The target was a DUF551 domain-containing protein with the sequence: MSDWQDIATAPLDGTEILLASIGQTFDGVPVPPRVTLGHYTVGDELLRDAGDCGGACRCPEYEEIEPFWMSWDGGFTDENPPTHWQPLPAPPTE

The starting antibody Fv, numbered sequentially along each chain, was: VH: QVQLVQSGAEVKKPGASVKVSCKASGYTFTDKNIHWVRQAPGQGLEWMGYIFPKYGLAKYNEKFKGKATMTSDTSASTAYMELSSLRSDDTAVYYCARIDGGTPGALGYWGQGTTVTVSS VL: DIVMTQSPSTLSASVGDRVTITCKASQSILDFLAWYQQKPGKAPKLLISDASTLQSGVPSRFSGSGSGTEFTLTISSLQPDDFATYFCQQDIEKTMTFGQGTKLEIK

The two are predicted to dock like this:
């Protein structure tokens, strides 16, 4: 039985999981399927340093952002979201 | 062509702070995490964390929470890593690095390294 | 954290030798393992990703194998340029960890 599940069933609590996107064509270019390691962002990950207001002010403040899927490579965007997931191997219990 | 260019070597006294920069080029800076890795003299590599510039979000190895602060300036395509309350055992080469696209966490692009020396 | 243990710590070999470096993970990391080469004063260079995928521009004498907890890096015919330190790295969990390194020296 395949361990891959629809992304809609994935844990949203920040648990690290395997993420997959299925291949598709975007602007006539094939986008191959990929497997990555990532998690749904939670808690402090949703607060960004807003210190980019330029020289007009000193804005070292935090903004709350919408949750998203994060990976080692960078966050996922709407253009190539994950479609499937599976759990990481469990550590040995006995 | 992806390039990561770091600021120059620093010599500091215990208790000071240091801010290392990593200027990126050859890709869309905001799309990728910049990772920081340290290497003490004659030692192995130790992952410190990353910054995701698009959202200004940093993730830290627990060992470095409170010690390191990772930020970025998207208008300058530059990531920063600041170390506070320096001690002699913070003496190391600090690298910035980026994932080689298509792999989960293999670091294919590296800066040249910034040597930070902490001595009395 | 997943502990990555390399063996041997130091390896002496001659040009032309076949050498094998082992990396063992404290728990299964599937095939989420990378190998790096580092020369003194230089940044690490990625050789192999996903346990066995050779990176562009890396000579074919390098190969990687293994899955789960035990992995090997093999150099089929050692060249002078290959004397360096080699690191393995896992990237399966939220904290990336490296092996302690294997120094490959000229005999």
């Amino acid at each position: 039985m395949s361990d891959w599940q629809d992304i809609a069933t994935a844990p949203l609590d920040g648990t690290e999981i395997l993420l997959a996107s299925i291949g598709q064509t975007f602007d006539g270019v094939p986008v191959p399927p990929r497997v990555t390691l990532g998690h749904y962002t939670v808690g402090d990950e949703l607060l960004r340093d807003a210190g980019d207001c330029g020289g007009a002010c000193r804005c070292p403040e935090y903004e709350e952002i919408e949750p998203f899927w994060m990976s080692w490579d960078g966050g996922f965007t709407d253009e190539n979201p994950p479609t499937h997931w599976q759990p990481l191997p469990a550590p040995p219990t006995e | 062509q992806v390039q990561l260019v770091q600021s120059g070597a620093e010599v500091k006294k215990p208790g000071a702070s240091v801010k290392v920069s990593c200027k990126a080029s050859g890709y869309t800076f905001t799309d990728k995490n910049i990772h920081w890795v340290r290497q003490a003299p004659g030692q192995g590599l130790e992952w410190m964390g990353y910054i995701f510039p698009k959202y200004g979000l940093a993730k830290y190895n627990e060992k470095f929470k409170g010690k390191a602060t990772m930020t970025s300036d998207t208008s300058a395509s530059t990531a920063y890593m600041e170390l506070s309350s320096l001690r002699s055992d913070d003496t190391a080469v600090y690298y910035c690095a980026r994932i080689d696209g298509g792999t989960p966490g293999a670091l294919g692009y590296w800066g040249q390294g910034t040597t930070v020396t902490v001595s009395s | 954290d997943i502990v990555m243990t390399q063996s041997p710590s130091t390896l002496s070999a001659s040009v032309g030798d076949r050498v094998t470096i082992t990396c063992k993970a404290s728990q299964s990391i599937l095939d989420f393992l990378a190998w790096y080469q580092q020369k003194p004063g230089k940044a690490p260079k990625l050789l192999i990703s996903d346990a066995s995928t050779l990176q562009s521009g890396v000579p074919s004498r390098f190969s990687g194998s293994g899955s789960g907890t035990e992995f090997t890096l093999t150099i089929s015919s050692l060249q002078p340029d290959d004397f360096a330190t080699y690191f393995c790295q896992q990237d399966i969990e939220k904290t990336m960890t490296f092996g302690q390194g294997t120094k490959l020296e000229i005999k």

All structures and outcomes described here came from computed predictions of the interface, not from measurements.

The first mutant carried heavy H35V and I99L. Heavy H35 had packed against target W72 and hydrogen-bonded to its backbone, while heavy I99 had touched target W72 and D73. As a result of these mutations, much predicted affinity was lost. No reliable pose emerged, suggesting that the fit around target W72 depended on the histidine, the isoleucine or both.

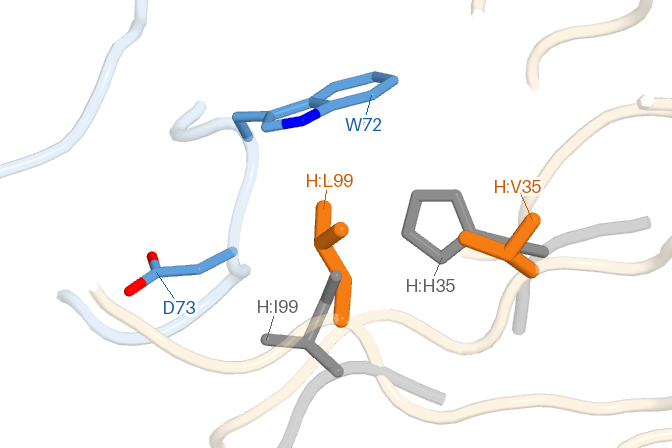
Heavy H35V and I99L beside target W72 and D73, with old side chains gray, new ones orange and target residues blue. Only one of the repeated predictions is pictured each time, with dashes for its possible hydrogen bonds; the text counts only contacts that most of the models share.

Light I92V and K94I replaced an isoleucine that grazed target L37 and L88, and a lysine that touched target E16 and H39 and hydrogen-bonded to the G14 backbone. The predicted change in binding was a large decrease. The mutant could not be placed with confidence, perhaps because isoleucine offered neither charge nor a side-chain hydrogen bond to this polar patch, although neither mutation was tested alone.

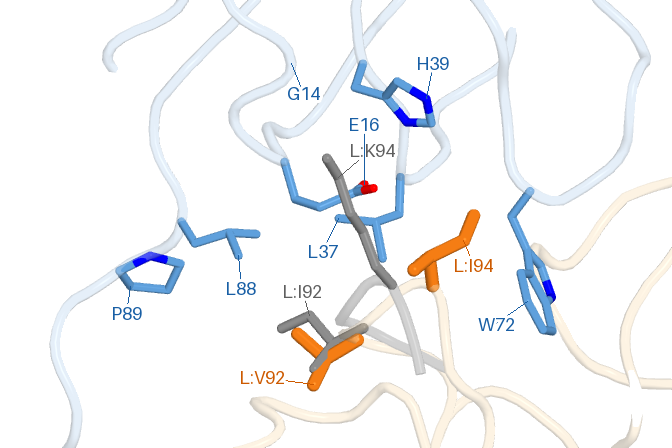
Light K94I and I92V near target G14, E16, L37, H39 and L88.

Heavy P104K changed a CDR-H3 proline that had only brushed target V35, L37 and W72. Built from the starting design, this mutant was predicted to be by far the stronger binder, and it became the current lead. The lysine packed against target V35 and made a backbone hydrogen bond with T36, while light Q27 gained contact with target P92. Replacing the rigid proline probably helped the loop settle against this target strand.

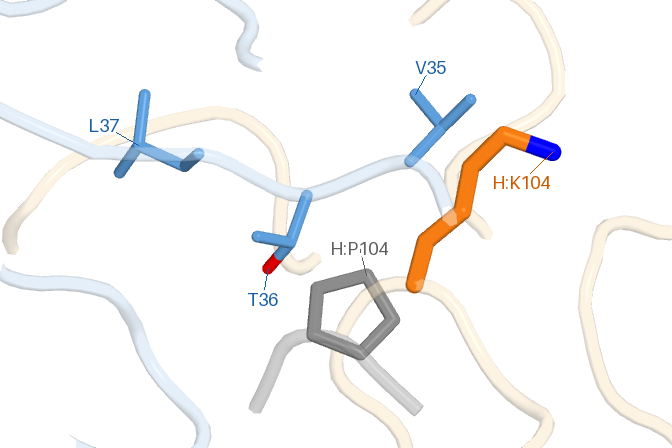
Heavy P104K beside target V35, T36 and L37.

Heavy T103L was paired with light M96R. The threonine had scarcely reached target V35, whereas the methionine had rested against target W72. This mutant was expected to bind far less avidly than the current lead. Its pose was uncertain, but burying a charge beside the target tryptophan was one plausible cost, and added bulk in CDR-H3 another.

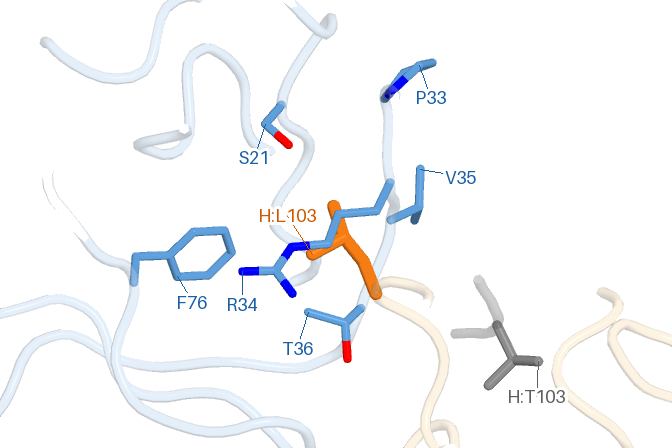
Heavy T103L, overlaid on the current lead's pose, near target P33, R34, V35 and T36.

Heavy N33F and light Q27V removed two amides. The asparagine had hydrogen-bonded to the backbone of target S71, W72 and D73, and the glutamine had lain against target P91 and P92. With these mutations, predicted affinity fell sharply. No dependable complex was obtained. A phenyl ring cannot reproduce the asparagine's side-chain hydrogen bonds, making heavy N33F the likelier, though unproven, cause.

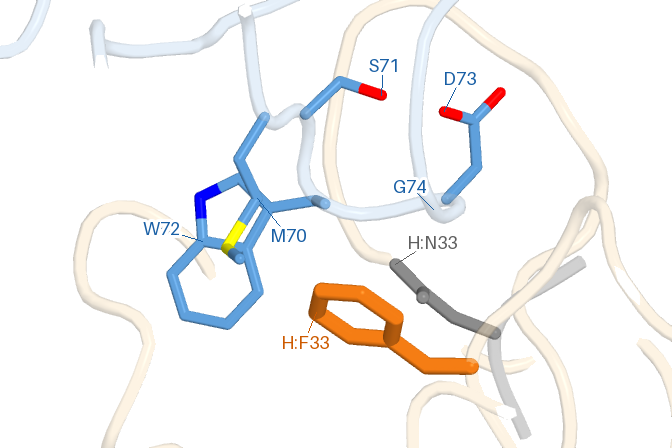
Heavy N33F beside target S71, W72 and D73.

Heavy K32Y and K104P were made together. Heavy K32 had formed a salt bridge with target D73, close to the like-charged R34, and heavy K104 had engaged target V35 and T36. The computed effect on binding was a large decrease. The pose shifted, the tyrosine touched target D73 without pairing with its charge, and the proline held no stable contact. Restoring proline could alone have explained the decline, so the tyrosine's share was unclear.

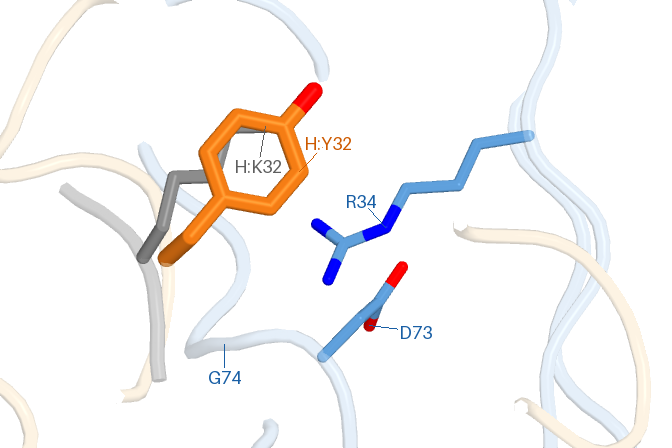
Heavy K32Y near target R34, D73 and G74.

Heavy F52H and light K94S altered a phenylalanine that covered target F68, M70, G74 and G75, and a lysine that lay against target E16. Derived from the current lead, the mutant was modelled as much the weaker binder. The histidine kept target F68 and M70 but lost the glycines, and the serine still touched E16. Light D91 also lost its backbone hydrogen bond to target W72. The smaller, more polar ring may have covered this surface poorly, and serine could not complement the glutamate's charge.

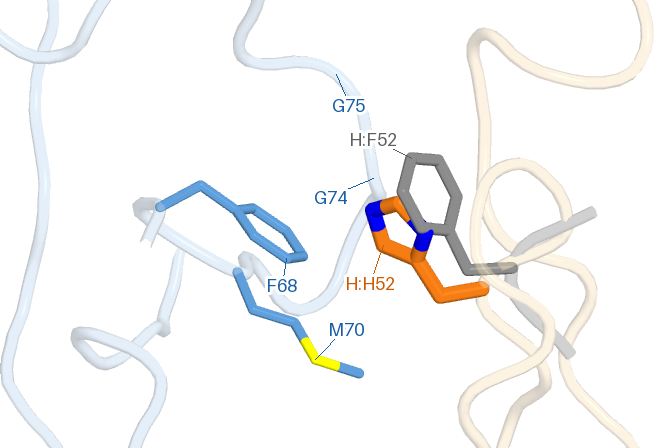
Heavy F52H against target F68, M70, G74 and G75.

Heavy K32Q and light M96F replaced the lysine paired with target D73 and the methionine beside target W72. The mutant was predicted to bind much less avidly than the current lead. It had no well-defined pose. Loss of the salt bridge, or a rigid ring where flexible methionine had fitted, could have been responsible.

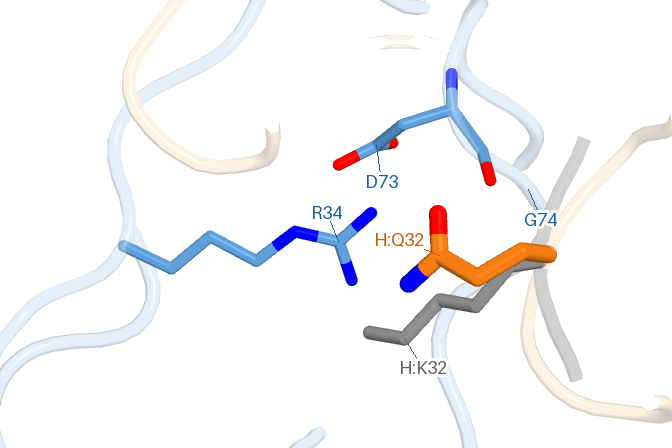
Heavy K32Q near target R34, D73 and G74.

Heavy K59S and K104M exchanged two lysines, the first salt-bridged to target E45 and the second lying along target V35 and T36. As a result, predicted affinity declined. The serine made no lasting contact, while the methionine packed against target V35 and T36 without the backbone hydrogen bond. Either missing polar interaction might have mattered.

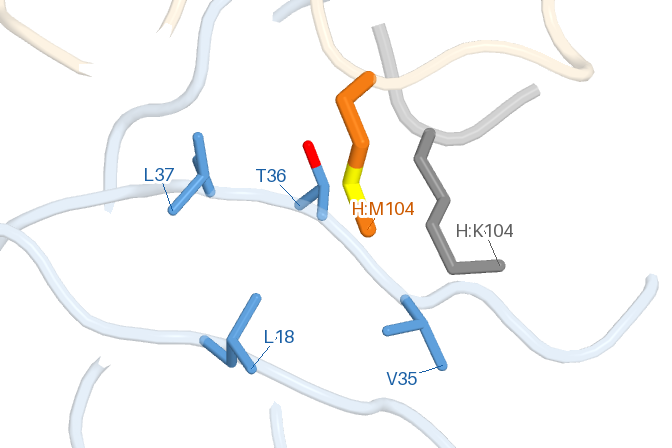
Heavy K104M near target L18, V35, T36 and L37.

Heavy K104P was combined with light E93S. The lysine had contacted target V35 and T36, and the glutamate had skimmed target L37 and W72. The predicted change in binding was a decrease. The proline touched target T36 but lacked the hydrogen bond and the V35 contact, and the serine remained peripheral. This again suggested that lysine suited the strand better than proline.

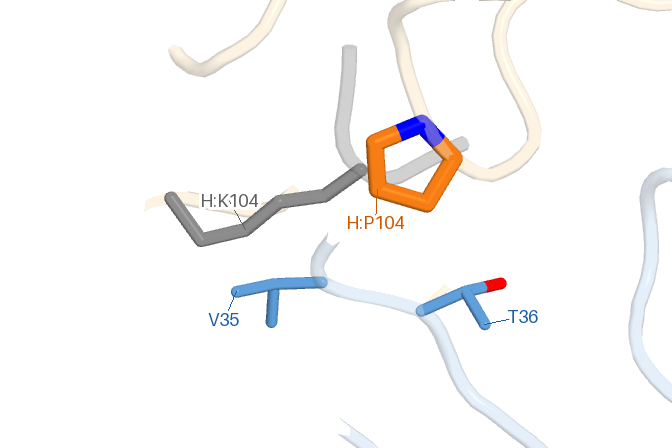
Heavy K104P beside target V35 and T36.

Heavy D31N and light F32Y changed an aspartate at the fringe of target D73 and G74, and a phenylalanine resting on target L18 and T36. Made from the current lead, this mutant was the weaker binder in the prediction. The asparagine stayed marginal, while the tyrosine traded target T36 for L37. Light Q27 and I92 lost contact with target P92 and P89, respectively, so the added hydroxyl may have nudged the light chain, though its effect was not isolated.

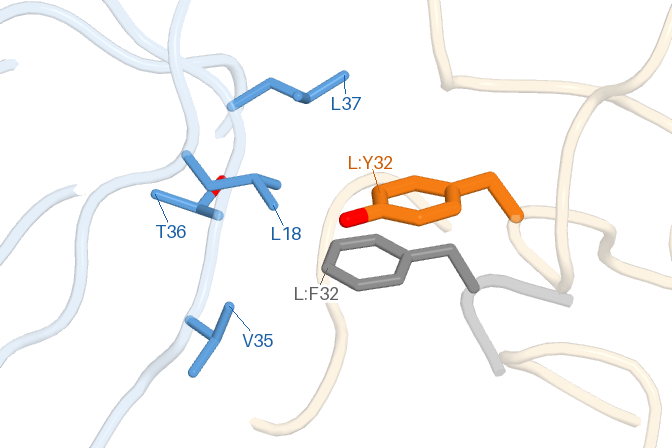
Light F32Y near target L18, V35, T36 and L37.

Heavy Y50I and K59G replaced a tyrosine packed against target M70 and W72, and the lysine paired with target E45. The mutant was expected to bind far less avidly than the current lead. No trustworthy pose was found, plausibly because aromatic packing and a salt bridge were removed together.

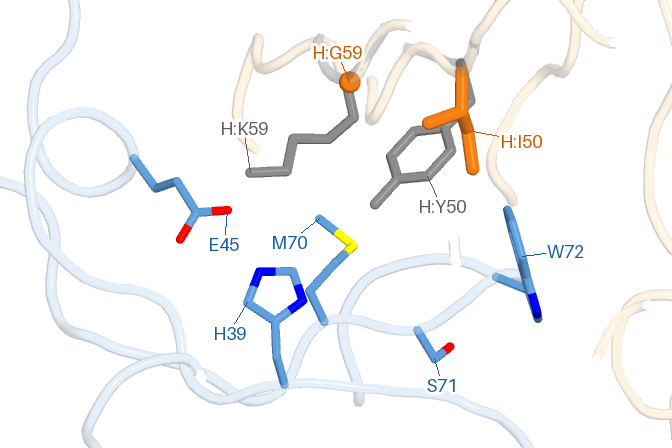
Heavy Y50I and K59G, overlaid on the current lead's pose, near target E45, M70 and W72.

Heavy G101R and light E93T altered a glycine that grazed target D73 and a glutamate in slight contact with target L37 and W72. With these mutations, predicted affinity rose, and both were carried into the current lead. The arginine formed a salt bridge with target D73, whereas the threonine remained at the margin. The new charge pair was the more apparent explanation, but the two contributions were not separated.

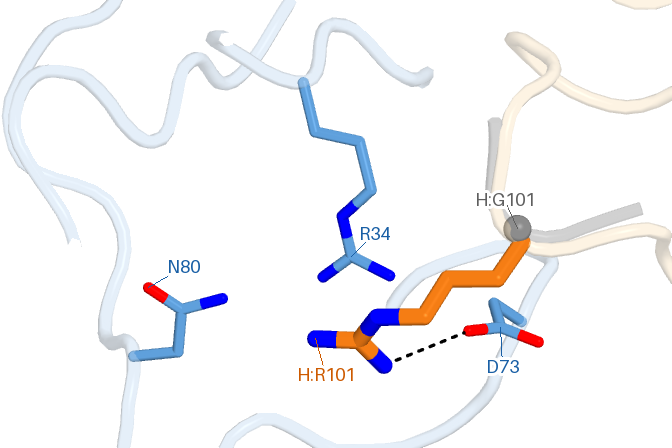
Heavy G101R near target R34, D73 and N80.

Heavy Y55R replaced a CDR-H2 tyrosine that lay against target R48, I65, F68 and T77. The computed change in binding was a large decrease. The arginine retained target I65 and F68 and hydrogen-bonded to the E66 backbone, but lost R48 and T77. A neutral aromatic ring probably suited this partly hydrophobic patch better than a positive charge near target R48.

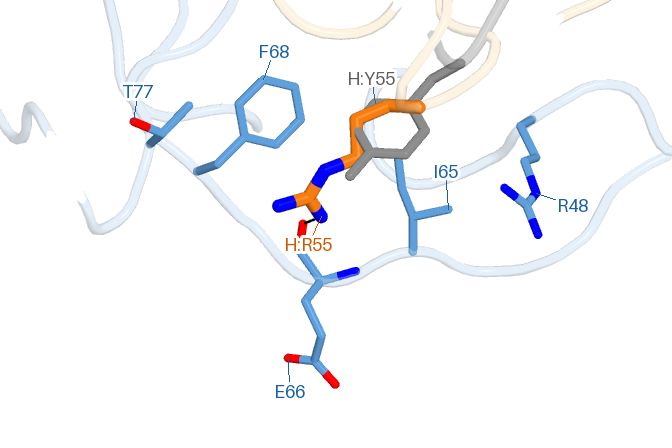
Heavy Y55R among target R48, I65, E66, F68 and T77.

Light D91A and T95P both lay in CDR-L3. The aspartate had packed against target W72 and made a backbone hydrogen bond with it, while the threonine had only brushed it. Built from the current lead, the mutant was predicted to be the stronger binder, and both mutations were kept. The alanine preserved both interactions, and the proline stayed peripheral. Light F32 gained target V35 and T36, and light I92 gained target L18, although heavy K104 lost its hydrogen bond to target T36. Removing a charge beside the tryptophan, stiffening the loop, or both may have improved the packing.

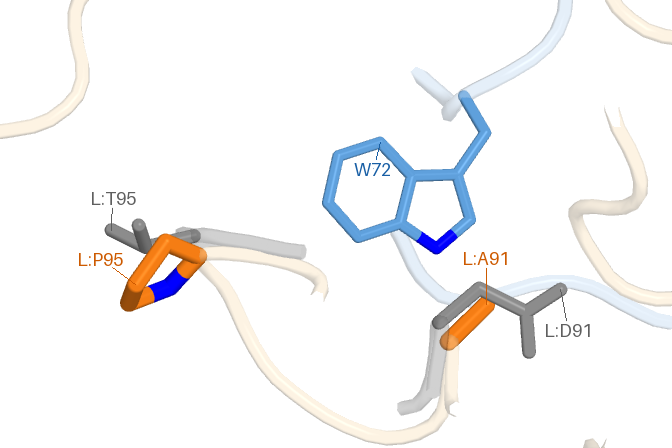
Light D91A and T95P beside target W72.

The best design overall carried heavy G101R and P104K with light D91A, E93T and T95P, and was predicted to bind far more strongly than the starting design. Its sequence was: VH: QVQLVQSGAEVKKPGASVKVSCKASGYTFTDKNIHWVRQAPGQGLEWMGYIFPKYGLAKYNEKFKGKATMTSDTSASTAYMELSSLRSDDTAVYYCARIDRGTKGALGYWGQGTTVTVSS VL: DIVMTQSPSTLSASVGDRVTITCKASQSILDFLAWYQQKPGKAPKLLISDASTLQSGVPSRFSGSGSGTEFTLTISSLQPDDFATYFCQQAITKPMTFGQGTKLEIK

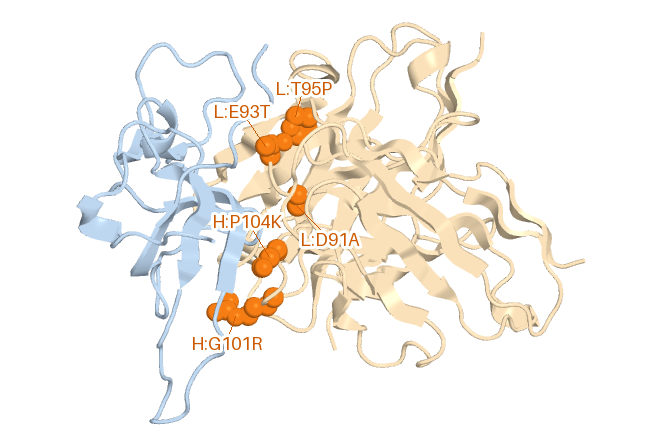
The whole final complex, with the target pale blue, the binder pale orange and side chains that differ from the start as orange spheres.

Taken together, the predictions favored a binder that enclosed target W72 with heavy H35, W47, Y50 and I99 and light A91 and M96. Alongside these, heavy N33 supplied an amide for the target backbone, and lysines at heavy 32 and 59 paired with target D73 and E45. Aromatic rings at heavy 52 and 55 suited the surface around target F68, while lysine at heavy 104 and phenylalanine at light 32 suited the strand bearing target V35 and T36. Light K94 complemented target E16. The role of heavy R101 was less certain, since in the final model it sat near target R34 without its salt bridge to D73.

The predictions disfavored proline at heavy 104 and arginine at heavy 55. On the weaker evidence of paired mutations, they also argued against adding charge or bulk beside target W72, replacing the side chains that hydrogen-bonded to its backbone, or removing the lysines that faced the target's acidic residues.